# Side-chain requirements of a nanobody against ribonuclease P protein

The site poses a problem of mixed chemistry: nonpolar methionines and valines, which favor burial, lie among arginines and lysine, whose charges need water or a polar partner. The target is the protein component of ribonuclease P from Microbacteriaceae, and the binder is a nanobody. All structures and changes in binding described here are computed, not measured.

Target sequence: MLARANRVTSAGDYRVTVRRGRRFVGAHTVAYVRPNPESTQVRFGFIVAKNVGSAVRRNTVRRRLKAASFEMVGSMAPGTDVVIRALPGAFDASWVTLRAEVVRAVTKGVM

Starting nanobody: QVQLQESGGGLVQAGGSLRLSCAASGNTSSPYINGWYRQAPGKEREFVAAIFGRSLPVYADSVKGRFTISRDNAKNTVYLQMNSLKPEDTAVYYCASSLRRYWGQGTQVTVSS

A model of the two together, with the target as the first chain:
Amino acid sequence: MLARANRVTSAGDYRVTVRRGRRFVGAHTVAYVRPNPESTQVRFGFIVAKNVGSAVRRNTVRRRLKAASFEMVGSMAPGTDVVIRALPGAFDASWVTLRAEVVRAVTKGVM
Amino acid sequence: QVQLQESGGGLVQAGGSLRLSCAASGNTSSPYINGWYRQAPGKEREFVAAIFGRSLPVYADSVKGRFTISRDNAKNTVYLQMNSLKPEDTAVYYCASSLRRYWGQGTQVTVSS
Repeated sequence: MLARANRVTSAGDYRVTVRRGRRFVGAHTVAYVRPNPESTQVRFGFIVAKNVGSAVRRNTVRRRLKAASFEMVGSMAPGTDVVIRALPGAFDASWVTLRAEVVRAVTKGVM
Repeated sequence: QVQLQESGGGLVQAGGSLRLSCAASGNTSSPYINGWYRQAPGKEREFVAAIFGRSLPVYADSVKGRFTISRDNAKNTVYLQMNSLKPEDTAVYYCASSLRRYWGQGTQVTVSS
């Protein structure tokens, strides 16, 4: 669904985005948004750690976050890196709630 | 280079409605136009609304329920329907691209009581 070209793939890029990006804390996620003018792409990365739950629950949350990110990528200008961290309780959020939270955070970060 | 052009501003009585349009022209068909800011005299420019695709818009709290943003990707045009206008909505309205890379020149909206 979300193409590899639209993924943050290096640990260095994850780290710089979390450290230097604008941070937006929601009920179930934290989003970090960083302009990257050297990139020709919009890239999303995801952090879904053990504090979210079992492997099955983590995979579900990761898939939902990827789906929400996929809805935005075609409308965003190149040169944007976004990392989305799931918080405890993210599995219990509805798809609609999680999607709206991600869209709002990314919007605040790029606008 | 991308040029953004707003239209649809004007003078309206409180409680009235206006529809703003923002169109992109130039060397891209990309959906760079994503939202609206406004600036009243003596105030900082403030976020109004944005949309990515057609699925879930985001609004400033002060305009929720009164303003509706929409997008026609085929025309590279973003619209802002403004209903139940108040004098405090008086401002120059600017459309903006992602990362605020491009701005329009602005369109004046004046709401009289």

Numbering is sequential along each chain, with no antibody scheme. Mutations are always in the binder, and each variant is built on and compared with the working design, the best one so far.

## CDR2 and CDR1 at the target's helix and loop

Incorporating Leu56Asn and Val58Thr is predicted to reduce affinity sharply. In the starting design, Leu56 rests on target Val103, and Val58 on target Arg104 and Thr107. The variant has no reliable pose. Making this patch more polar may be the cause, but the two mutations cannot be separated.

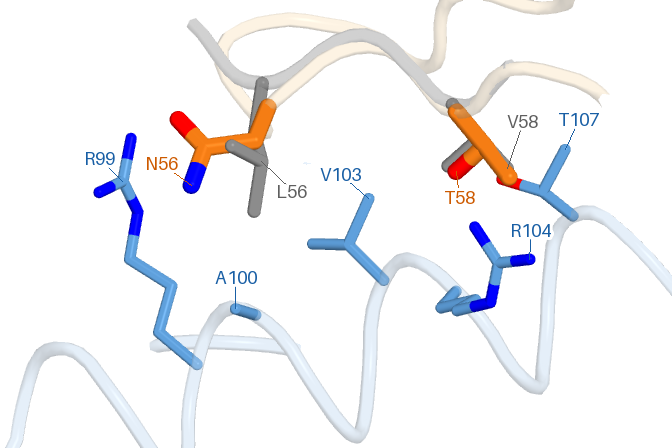
Leu56Asn and Val58Thr near target Val103, Arg104 and Thr107, with old side chains gray, new ones orange and target residues blue. In every panel, a dashed line is a polar contact in that particular model; a bond that most other predictions lack is treated as absent in the text.

With Asn34Thr, the binder is likely looser than the working design. Asn34 hydrogen-bonds to the backbone of target Ser75, which the shorter threonine may not reach in this setting. Again no dependable pose emerges, and the starting design stays.

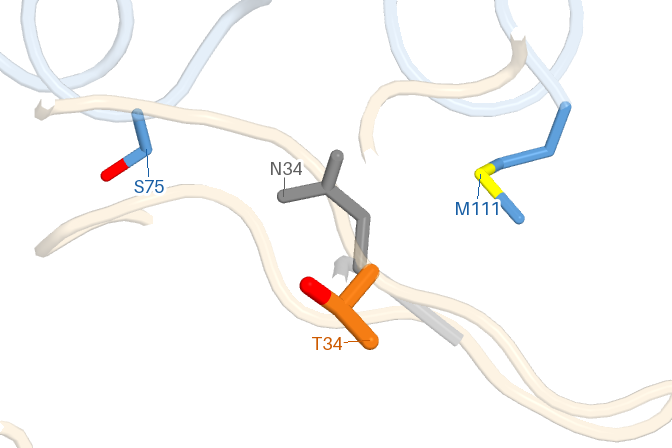
Asn34Thr with target Ser75 and Met111.

If Pro57Ala is made, predicted binding goes up. Pro57 has no consistent target contact, whereas Ala57 forms a backbone hydrogen bond to target Arg104, plausibly because removing the proline ring frees the main chain. The pose shifts: binder Ile33 gains target Thr107 and Met111, while binder Leu99 loses its packing on target Val110. This variant becomes the working design.

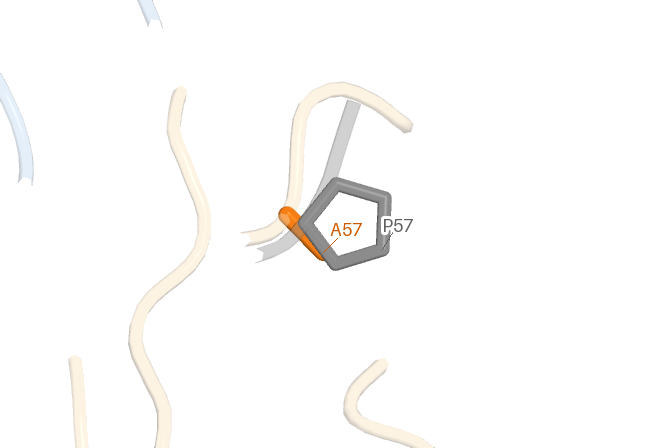
Pro57Ala, with no target residue close enough to be drawn.

## CDR3 and the flanking contacts

Swap in Phe52Ala and Leu99Phe, and the modelled binder ends up stronger. Ala52 gives up the ring's packing on target Glu71, Met72, Ser75 and Val103. Leu99 only grazes the target, but Phe99 lies against target Val33, Arg34, Pro35, Thr80 and Val110, and pairs backbone to backbone with Val110. The pose moves again, bringing binder Tyr32 onto target Met76, Ala77 and Pro78. The largely nonpolar pocket appears to suit phenylalanine, although neither mutation is tested alone. Both are carried forward.

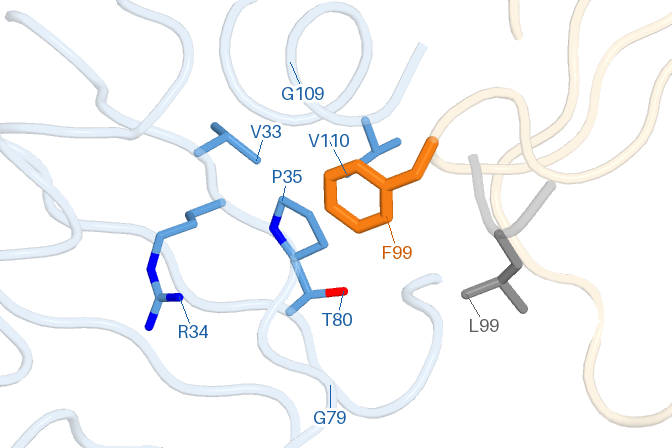
Leu99Phe among target Val33, Arg34, Pro35, Thr80 and Val110.

For the binder carrying Leu56Ile and Ser98Gly, predicted association is strongly disfavored. Ile56 packs on target Val103, which Leu56 only brushes, but Gly98 loses the serine's contact with target Val110. Binder Tyr32 also leaves target Met76 and Pro78. The pair is dropped.

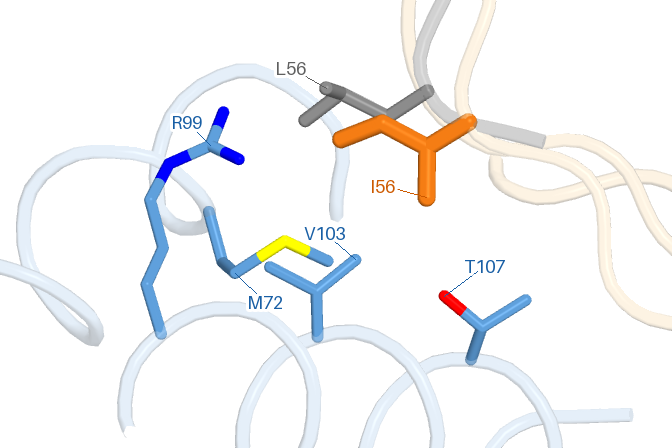
Leu56Ile near target Met72, Arg99, Val103 and Thr107.

The computed effect of Tyr32Leu with Val58Trp is to reduce binding. Leu32 keeps little of the tyrosine's packing on the target loop. Trp58 reaches target Val103 but gives up Lys108, and binder Phe47 loses target Lys108 and Met111. The bulky indole may push the framework away. Neither mutation is kept.

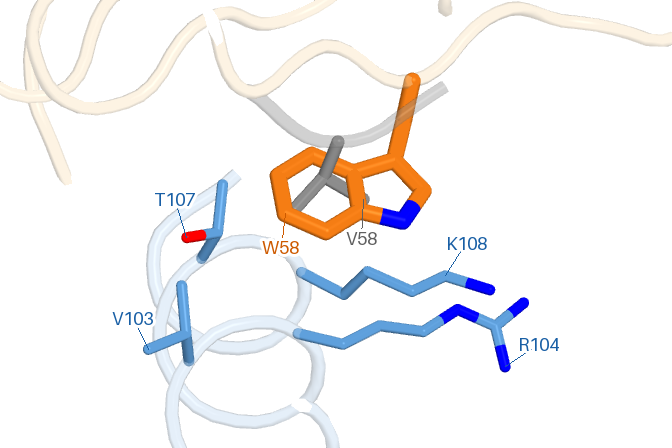
Val58Trp against target Val103, Arg104, Thr107 and Lys108.

Incorporating Pro31Asn and Phe99Tyr is expected to lower affinity greatly. Residue 31 gains a backbone hydrogen bond to target Ser75, but Tyr99 is out of the phenylalanine's pocket and merely skims target Ala77. The pocket may have no room or partner for a hydroxyl, though Asn31 could also contribute. The working design is unchanged.

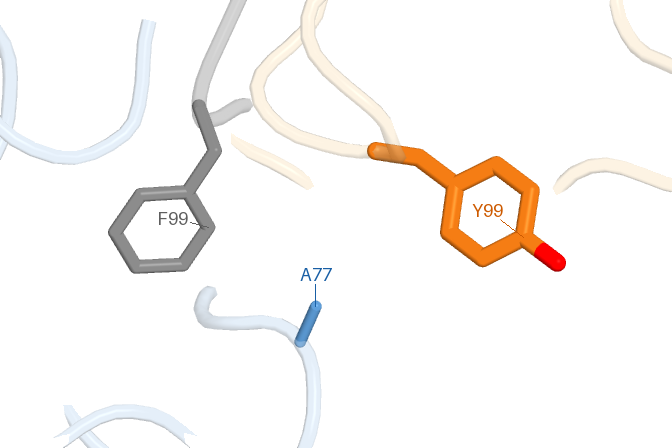
Phe99Tyr with target Ala77.

With Ser98Gly alone, the binder is likely much looser. The only contact change is weaker packing on target Val110, which hardly explains so large a loss. Glycine may make the backbone beside binder Phe99 too flexible. This mutation could account for the earlier result with Leu56Ile, and Ser98 stays.

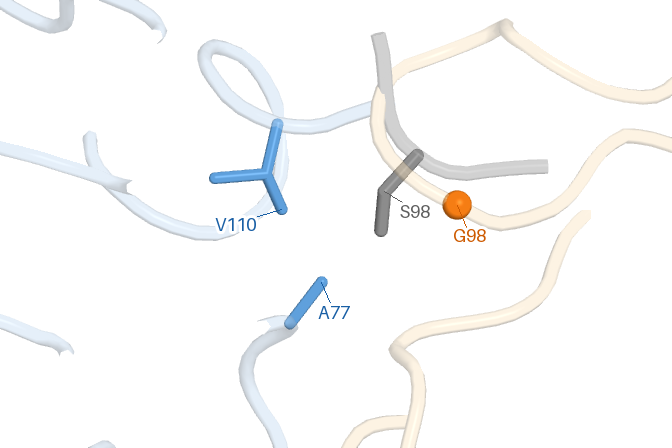
Ser98Gly near target Ala77 and Val110.

## CDR1 and the edges of the site

If Tyr32Thr and Asn34Thr are made together, predicted binding rises. Thr32 keeps only target Ala77 from the tyrosine's contacts, residue 34 still just touches target Met111, and binder Gly53 loses its hydrogen bond to target Ser75. These contacts do not explain the gain. However, Asn34 no longer bonds to target Ser75 in the working design, so the earlier cost of replacing it may have lapsed. Both threonines are adopted.

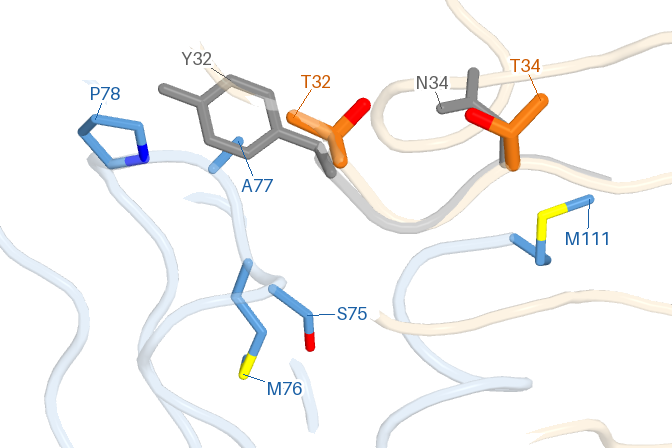
Tyr32Thr and Asn34Thr with target Ser75, Met76, Ala77, Pro78 and Met111.

Swap in Gly53Ser and Val58Phe, and the modelled binder is far weaker. Ser53 loses the glycine's light touch on target Ser75. Like tryptophan, Phe58 trades target Lys108 for Val103, and binder Phe47 again loses Lys108. The backbone bond from binder Tyr59 to target Arg104 also disappears. The recurrence suggests that rings fit poorly at position 58, and the pair is set aside.

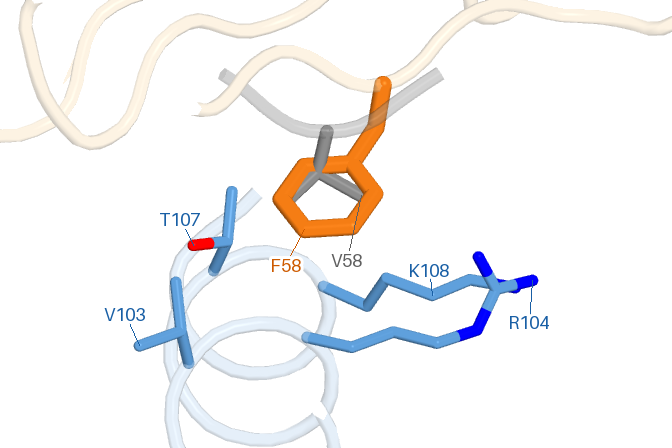
Val58Phe against target Val103, Arg104, Thr107 and Lys108.

For the variant with Thr34Asp and Ser98Val, computed association is heavily disfavored. The original residues lightly touch target Met111 and Val110, respectively, and the new ones yield no trustworthy pose. A carboxylate beside methionine or a branched residue at 98 could be responsible. Neither is retained.

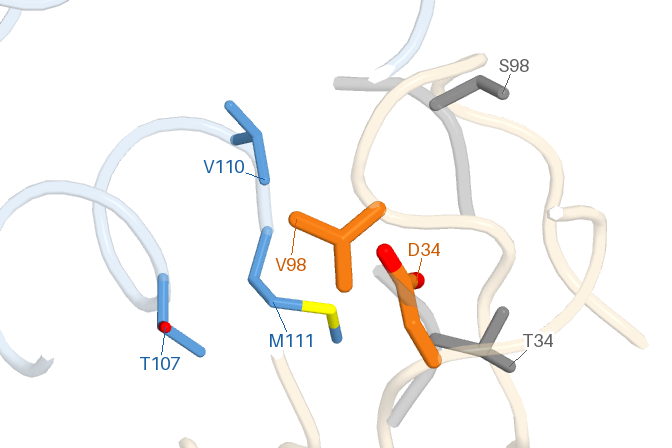
Thr34Asp and Ser98Val near target Thr107, Val110 and Met111.

What Leu56Trp and Arg100Leu do, by prediction, is reduce binding. Trp56 adds packing on target Arg99 and Val103. Leu100 removes a positive charge near target Arg22 but largely loses the arginine's packing on target Met111. That contact may matter more than the repulsion, although the tryptophan is not tested separately. The working design stands.

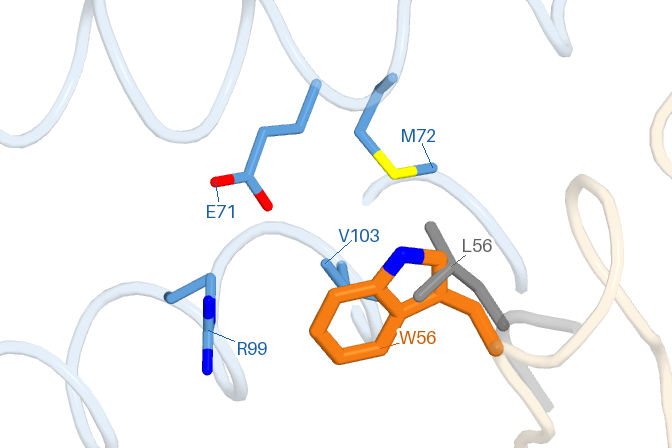
Leu56Trp near target Glu71, Met72, Arg99 and Val103.

## The target's C-terminal helix and adjoining loop

Incorporating Ile33Phe is predicted to cut affinity sharply. Ile33 sits against target Thr107, Val110 and Met111 while its backbone bonds to that of target Ser75. Phenylalanine gives no credible pose, suggesting that the ring does not fit this space. Isoleucine is kept.

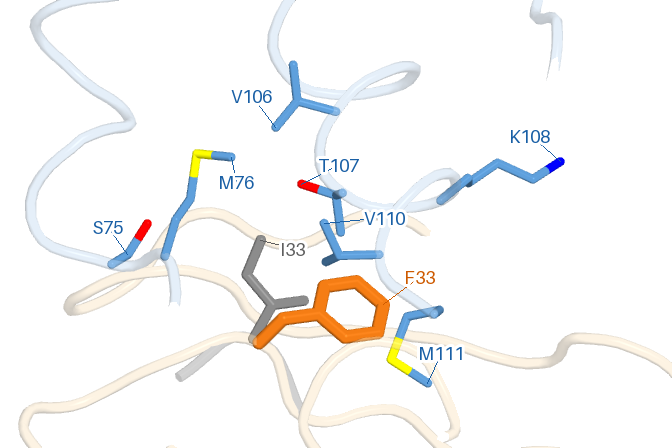
Ile33Phe among target Ser75, Met76, Thr107, Val110 and Met111.

With Val58Ser and Ser98Arg, the binder is likely much tighter. Ser58 keeps the packing on target Arg104, gives up Lys108, and hydrogen-bonds to Thr107 where valine could only pack. Arg98 only brushes target Val110 and Met111. Binder Pro31 settles on target Ser75 and Met76, and binder Ala50 on target Thr107, while binder Ile33 and Tyr37 lose hydrogen bonds.

A small hydroxyl plausibly suits target Thr107, but the gain belongs to the pair. Threonine at 58 fared badly alongside Leu56Asn in the starting design, so a hydroxyl is no guarantee. This variant becomes the working design.

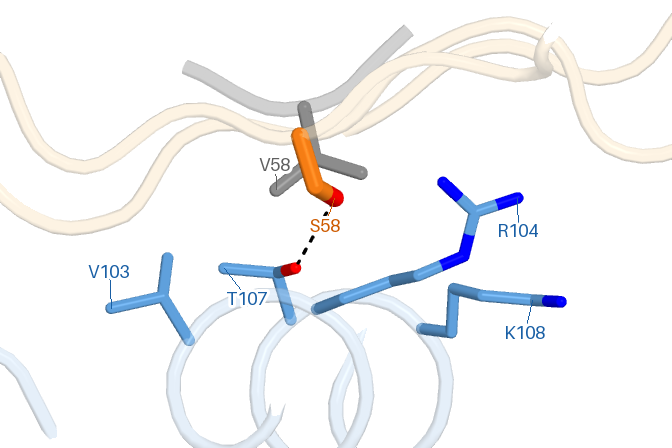
Val58Ser with target Val103, Arg104, Thr107 and Lys108.

If Ile33Thr and Tyr59Arg are made, predicted binding falls steeply. No reliable pose remains to replace the packing of Ile33 or the backbone bond from Tyr59 to target Arg104. Threonine offers less nonpolar surface, and arginine brings positive charge toward a basic helix, so either may be at fault. Both are discarded.

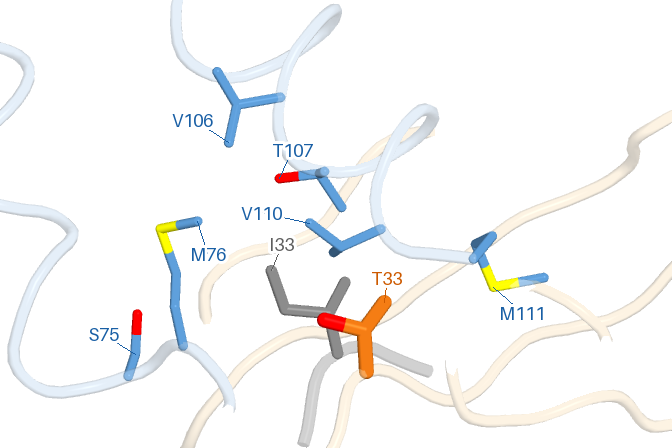
Ile33Thr among target Met76, Val106, Thr107, Val110 and Met111.

Swap in Pro31Asn and Thr32Asp, and the binder is expected to be much weaker. Asn31 keeps the proline's contacts and adds packing and a backbone bond with target Ala77. Asp32 scarcely meets the target, and binder Leu56 loses target Val103. The contacts explain little, though lost proline rigidity would fit both Asn31 variants. The pair is not kept.

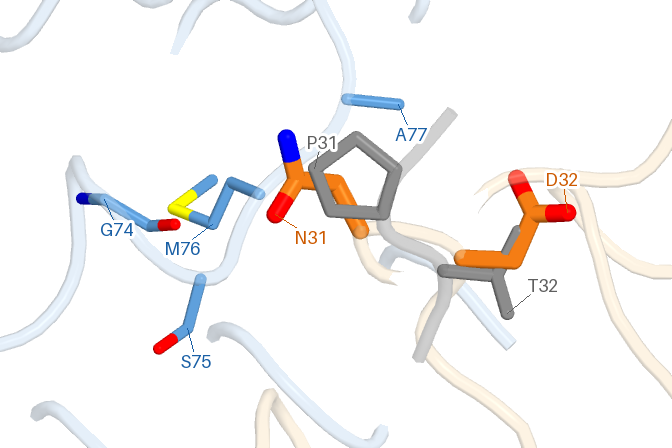
Pro31Asn and Thr32Asp beside target Gly74, Ser75, Met76 and Ala77.

For the binder carrying Gly35Asn and Ala52Val, predicted association is strongly disfavored. Gly35 lies just at target Met111, and Ala52 at target Met72, Ser75 and Thr107. The variant has no dependable pose. Crowding is possible, but position 52 held phenylalanine in earlier poses, so size there is not a general explanation. The working design remains.

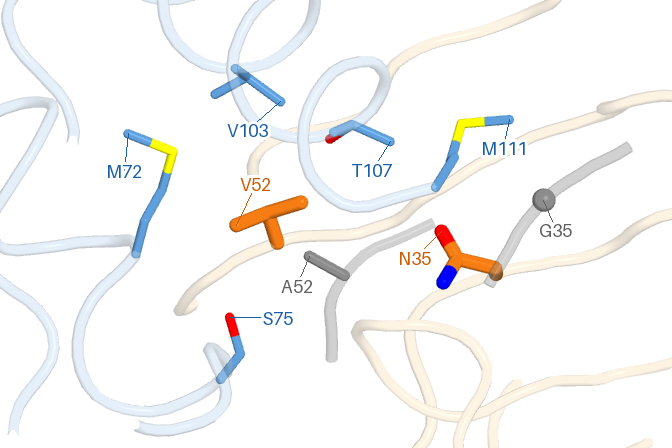
Gly35Asn and Ala52Val near target Met72, Ser75, Thr107 and Met111.

## The complete interface

The best design is the variant that adds Val58Ser and Ser98Arg to Pro57Ala, Phe52Ala, Leu99Phe, Tyr32Thr and Asn34Thr. It is predicted to bind far better than the start, with a confidently modelled interface.

Final nanobody: QVQLQESGGGLVQAGGSLRLSCAASGNTSSPTITGWYRQAPGKEREFVAAIAGRSLASYADSVKGRFTISRDNAKNTVYLQMNSLKPEDTAVYYCASRFRRYWGQGTQVTVSS

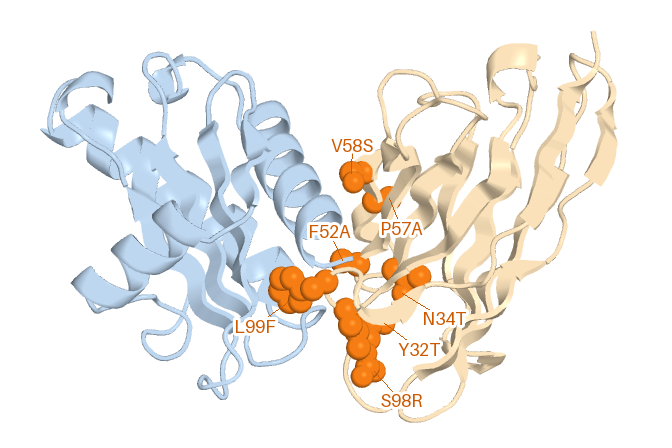
The final complex, with the target pale blue, the binder pale orange and side chains that differ from the start as orange spheres.

The predictions favor nonpolar coverage of the target's C-terminal end. Binder Ile33 supplies a medium aliphatic side chain to target Thr107, Val110 and Met111, supported at Met111 by binder Tyr37, Phe47 and Ala50. Binder Phe99 puts a plain aromatic ring in the pocket around target Val33, Pro35 and Val110. Binder Pro31 and Leu56 cover target Ser75 and Met76, and Met72 and Val103, respectively.

The favored polar contacts are binder Ser58 with target Thr107, the binder Tyr59 backbone with target Arg104, and binder Arg100 with the backbone of target Lys108, Gly109 and Met111, despite nearby target Arg22. Alanine is preferred to proline at binder position 57.

The clearest substitutions to avoid in the binder are phenylalanine at 33 and glycine at 98, each unfavorable alone. On the weaker evidence of paired mutations, the predictions also discourage rings at 58, tyrosine at 99, asparagine at 31 and aspartate at 32 or 34.